The target is the competence protein ComFB from Gammaproteobacteria: MKLDDDIHNYYEKLTLDHIVELGLDSEKDAEYLADLCCISLNLLPPRYIRYEVDMAFYLPQSERFEMQMKVKEAVARARQFLDSNQ

The starting nanobody, numbered sequentially like the target, is: QVQLVESGGGLVQAGGSLRLSCAASPRAIILWNVGWYRQAPGKQRELVAAIIGLHRLKYGDFVKGRFTISRGNAKNTVYLQMNSLSVEDTAVYYCAAGRITSFSPGAVRVDAMDYWGQGTQVTVSS

Structure prediction before any mutation:
Amino acid sequence: MKLDDDIHNYYEKLTLDHIVELGLDSEKDAEYLADLCCISLNLLPPRYIRYEVDMAFYLPQSERFEMQMKVKEAVARARQFLDSNQ
Amino acid sequence: QVQLVESGGGLVQAGGSLRLSCAASPRAIILWNVGWYRQAPGKQRELVAAIIGLHRLKYGDFVKGRFTISRGNAKNTVYLQMNSLSVEDTAVYYCAAGRITSFSPGAVRVDAMDYWGQGTQVTVSS
């Protein structure tokens, strides 16, 4: 069993989804987006999982909302940093 | 909103190699689940290889280490390197992209993909 085939950070999924929801994949080039992902994920706590179904079964709705808010804040801070250094 | 254009298909002898390319525009595909699928006459479209999120790879069982998917972010392009081809690999190969709503294996099922290319024919002769 390969480690990277089974273990992934759930915040990666939430972060990528949020950045696409903002439409930034239409506005920014790939290097900006890679930096945005890197900075955003480094502002988020680790949440490693093996199976997404575990989140569906065990993640309370209040914690899910909290995670989404953390992602929104992290992306906003990362975006501000990148835009200020342009 | 994403346009996908495949190229690189053609006729190749069994045991040979072929590299497929899928140019995407205008949205950056680094943020999307992307993959290659194939459909032989009379068969259902099936997953060949996919990139889920930033780096997770999934291959169809029939690939058996022969194919490699990669992404060129600077060119906004997805590649499929196919080695050790056999006549069973003859099919139309499609590129697809899907919104990241899941990182599970189901995220790259055919019915989960939002945008499709028109396909490129690969024909393997004996």

Every structure and binding outcome here comes from prediction, and none has been measured.

Our first design makes the swap L31Y in the binder's CDR1, and the modelled interface deteriorates sharply. L31 rests against the target's I19, V20, D25 and L33, but with tyrosine the binder has no reliable placement. A large ring with a polar tip is probably too much for this mostly hydrophobic patch. The start remains the running best.

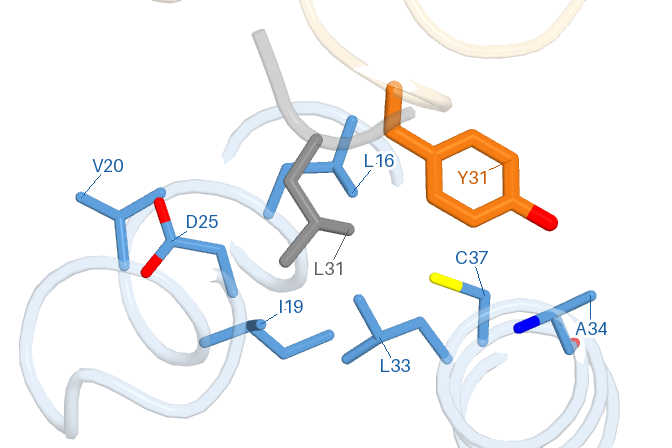
L31Y among target residues including I19, V20, D25 and L33, with the old side chain gray, the new one orange and the target's residues blue. These views use one predicted model apiece and draw its polar contacts as dashes; the text goes by what most predictions agree on, which may be fewer bonds.

Next we combine P26L in CDR1, R56Y in CDR2, and T101A and F103Y in CDR3. The modelled interface deteriorates badly. Beforehand, P26 and T101 only graze the target, while R56 hydrogen-bonds to the backbone of target D5 and F103 lies against target H8, E12 and K13. Afterwards there is no dependable pose, and we cannot blame any single swap.

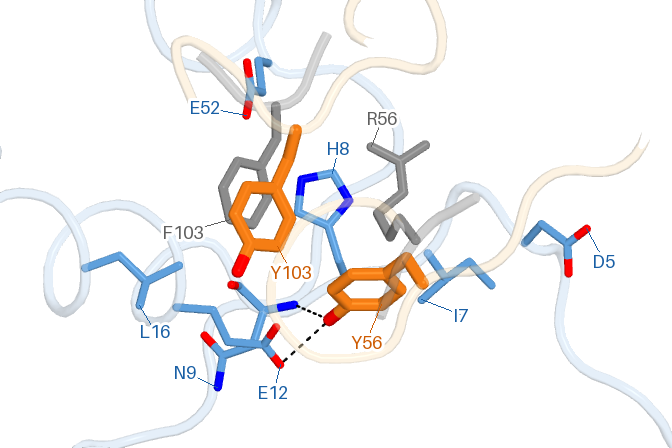
F103Y and R56Y, with target D5, H8, E12 and E52 among their neighbours.

With P26H alone, the modelled interface again deteriorates severely. P26 merely brushes target D25, so contacts don't explain why the binder can no longer be placed with confidence. Proline restricts the backbone, and it may be holding CDR1 in a useful shape.

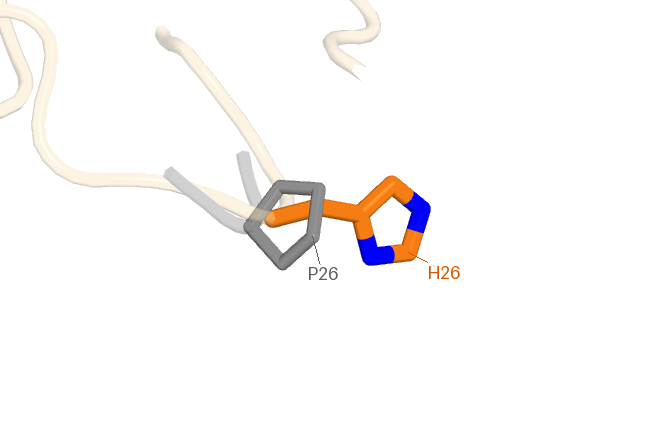
P26H laid onto the earlier design's pose, with no target residue near enough to draw.

Now take R27E, L54F, T101W and S104Y, spread over all three CDRs. The result is a large deterioration of the modelled interface, with no trustworthy pose. R27 forms a salt bridge with target D25, which glutamate would be expected to repel. The other swaps add bulk, including where L54 meets target E12 and L16, so charge, crowding or both could be responsible.

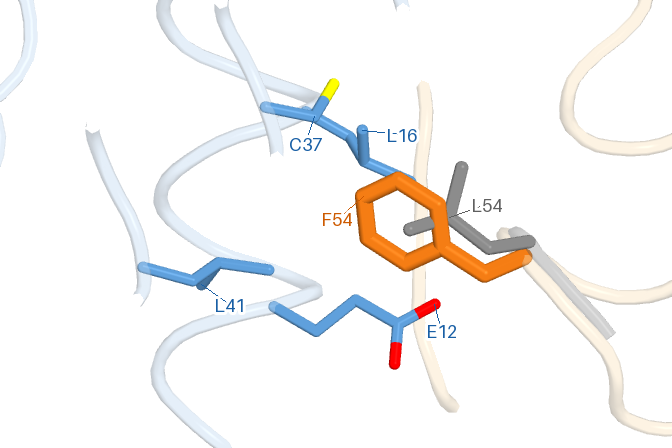
L54F laid onto the earlier design's pose, beside target E12, L16, C37 and L41.

Back in CDR1 we try L31V, and the modelled interface improves greatly. Valine keeps leucine's contacts with target I19, V20 and D25, and trades L33 for L16. Elsewhere, binder I30 reaches target A30 and binder F103 reaches target L16. Given the tyrosine result, a compact hydrophobic side chain seems to let the loop settle better against the helices. This becomes the running best.

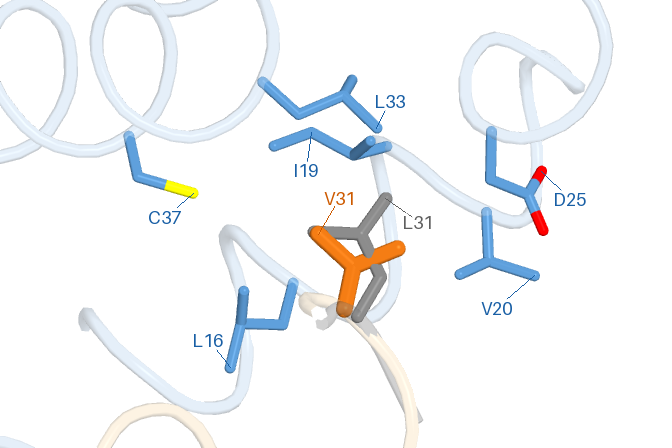
L31V with target L16, I19, V20, D25, L33 and C37.

One position along comes W32Y, which makes the modelled interface deteriorate. Tyrosine preserves the hydrogen bond to target D25 and also leans on that residue. However, binder V31 loses its contact with D25, and binder R27 its hydrogen bond to target S26. Tryptophan may matter partly for how it positions its neighbours, and it stays.

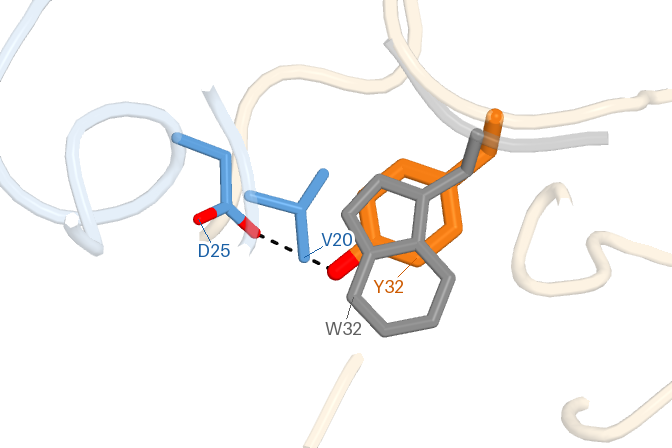
W32Y beside target V20 and D25.

The swap A28N, also in CDR1, leaves the modelled interface about level. The backbone-to-backbone hydrogen bond with target D25 survives, as it needs no particular side chain. Asparagine picks up target A30 and L33, while binder I30 lets go of target A30 and A34. Gains and losses may cancel, and the running best keeps alanine.

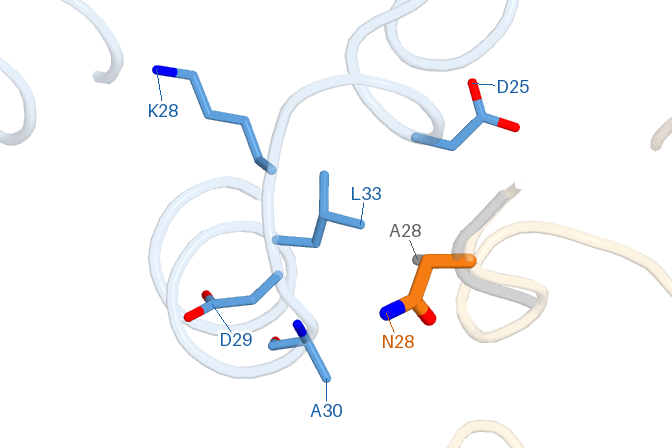
A28N with target D25, K28, D29, A30 and L33.

We move to CDR3 for S102D, and the modelled interface improves. Serine hydrogen-bonds to target E52, whereas aspartate only skims target K13 and E52, and binder F103 loses its backbone hydrogen bond to E52. Attraction to the lysine is conceivable, but these contacts don't really account for the gain. D102 joins V31 in the running best.

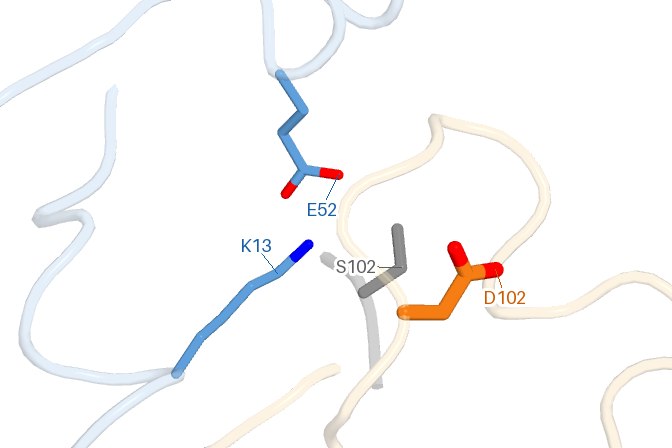
S102D near target K13 and E52.

On that background, the CDR2 swap R56N causes the modelled interface to deteriorate. In the running best, R56 lies against target H8 and forms a salt bridge with target E52. Asparagine is shorter and neutral, and hardly reaches H8. The lost reach and charge are the likely cost.

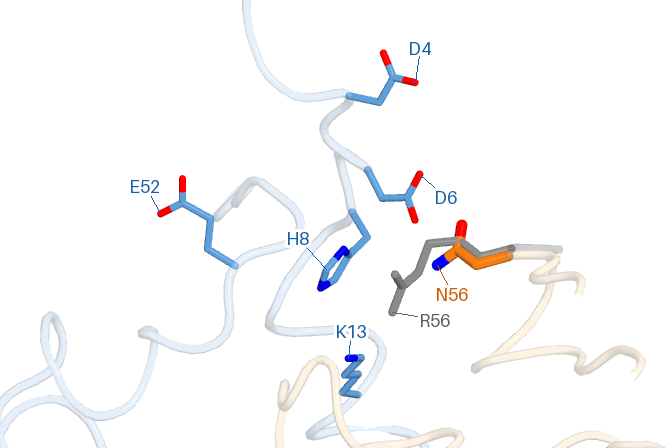
R56N with target D4, D6, H8, K13 and E52.

What about R27T in CDR1? The modelled interface deteriorates. Threonine still touches target D25 and S26, but without arginine's salt bridge and hydrogen bond. The binder shifts, bringing its framework residues N73 and A74 to target E31 while V31 leaves target L16 and I19. This suggests that R27 helps anchor the pose, and it is retained.

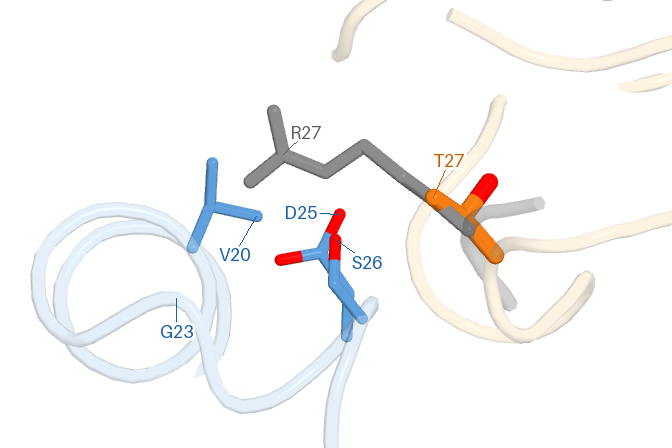
R27T alongside target V20, G23, D25 and S26.

Returning to CDR2 with R56G, we see the modelled interface deteriorate. Without a side chain, the salt bridge to target E52 disappears and only a faint contact with target H8 remains. Glycine and asparagine are very different replacements, so their shared outcome points to the missing arginine.

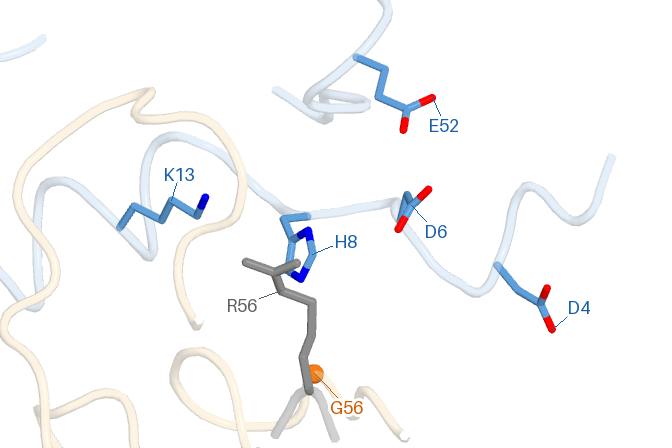
R56G with target D4, D6, H8, K13 and E52.

The next design carries R27L, V31I and W32F in CDR1, with L54R in CDR2. Its modelled interface deteriorates steeply, and no convincing pose emerges. Leucine cannot make R27's salt bridge to target D25, nor phenylalanine W32's hydrogen bond to it. Isoleucine enlarges position 31, and arginine brings charge to where L54 touches target E12, L16 and C37. Any of these could contribute.

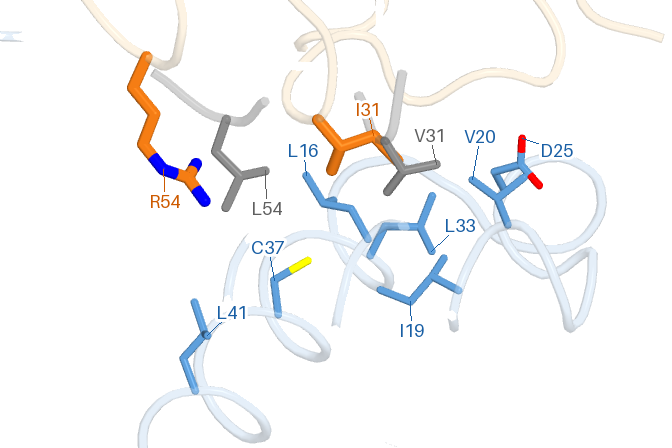
V31I and L54R with target L16, I19, V20, D25, L33, C37 and L41.

With S104Y by itself in CDR3, the modelled interface is essentially unchanged. Serine and tyrosine alike make only glancing contact with target E52. Binder R56 gains a hydrogen bond to target H8, and binder K58 a salt bridge to target D6, without a net benefit. The swap is not carried forward. It seems an unlikely sole cause of the earlier four-swap result that included it, although the background differs.

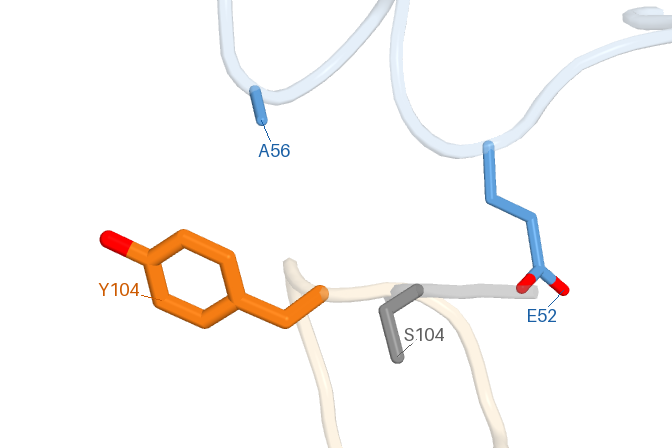
S104Y near target E52 and A56.

Now we put A28S, I30L and W32Y in CDR1 together with T101S in CDR3, and the modelled interface deteriorates. S28 keeps the backbone bond to target D25, and S101 gains a backbone hydrogen bond to target K13. But L30 loses target A30, and binder V31 loses D25, as it does with W32Y alone. That swap may explain some of the decline, while the others remain unresolved.

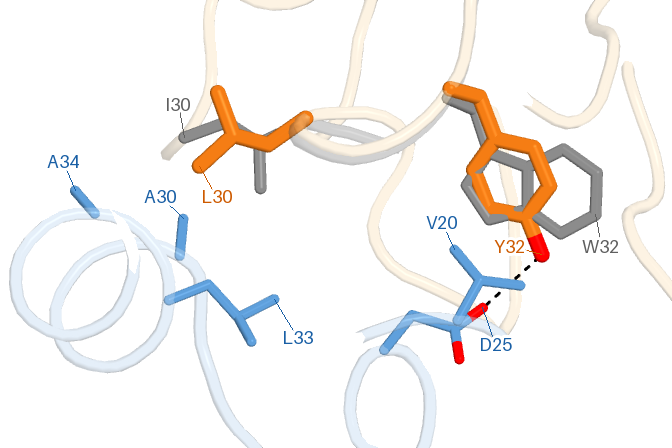
I30L and W32Y with target V20, D25, A30, L33 and A34.

Under the single CDR1 swap I30Y, the modelled interface also deteriorates. Isoleucine covers target A30, L33 and A34, and tyrosine keeps only L33 and A34. New hydrogen bonds from binder R56 and F103 evidently don't compensate. This small hydrophobic surface seems better matched by isoleucine than by a long aromatic side chain.

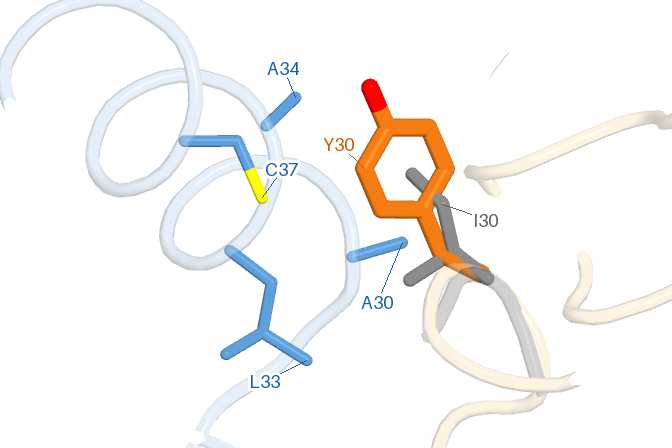
I30Y beside target A30, L33, A34 and C37.

Consider I52V and G53V in CDR2, combined with I100V and F103M in CDR3. Here the modelled interface improves. Binder V53 sits against target E12 and K13, where glycine offered little, and V52 makes no lasting contact. V100 keeps target K13 and L16, while M103, like the phenylalanine it replaces, is only in light contact. Binder H55 gains a hydrogen bond to target E12 as L54 loses its own, and V31 adds target L33. Filling space at position 53 is a plausible explanation, but no design isolates it. All four swaps enter the running best.

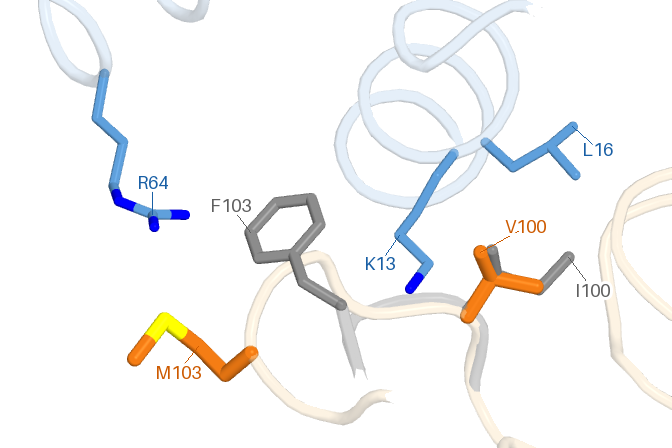
F103M and I100V with target K13, L16 and R64, the old binder laid onto the new pose.

That design is the best overall. It carries L31V, I52V, G53V, I100V, S102D and F103M, and its modelled interface is confidently predicted and greatly improved over the start. Its sequence is: QVQLVESGGGLVQAGGSLRLSCAASPRAIIVWNVGWYRQAPGKQRELVAAIVVLHRLKYGDFVKGRFTISRGNAKNTVYLQMNSLSVEDTAVYYCAAGRVTDMSPGAVRVDAMDYWGQGTQVTVSS

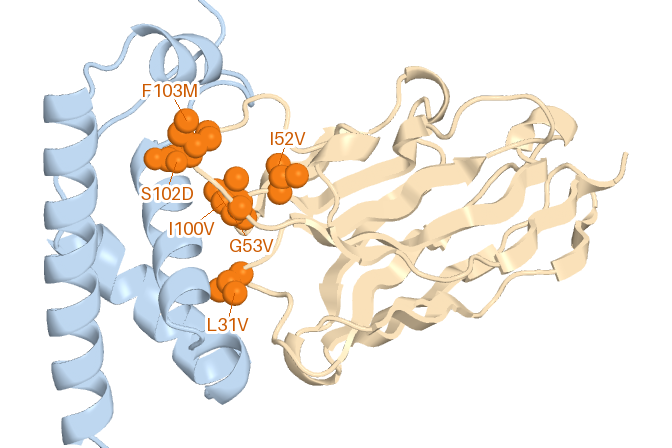
The whole final complex, with the target pale blue, the binder pale orange and the side chains that differ from the start as orange spheres.

So what does ComFB want from a binder? The predictions favor a CDR1 organized around target D25, with arginine at 27 for the salt bridge, the backbone at 28 for a hydrogen bond, and tryptophan at 32 for another. Beside these they favor branched aliphatic side chains: isoleucine at 30 against target A30, L33 and A34, and above all a compact valine at 31 against target L16, V20 and L33.

In CDR2, they favor a long, positive arginine at 56, which in the final model reaches target H8, E12 and E52. That model also places binder V53 and H55 against target E12, and L54 against target L16. In CDR3, R99 pairs with target D17 and V100 lies on target K13 and L16, though none of these supporting residues is tested alone. Aspartate is preferred to serine at 102, and ends up in a salt bridge with target R64 and hydrogen bonds with Y10 and Q68, despite the like charge of target D17 nearby.

The predictions argue against tyrosine at binder positions 30, 31 or 32, against short neutral replacements for the arginines at 27 and 56, and against giving up the proline at 26, even though it scarcely meets the target.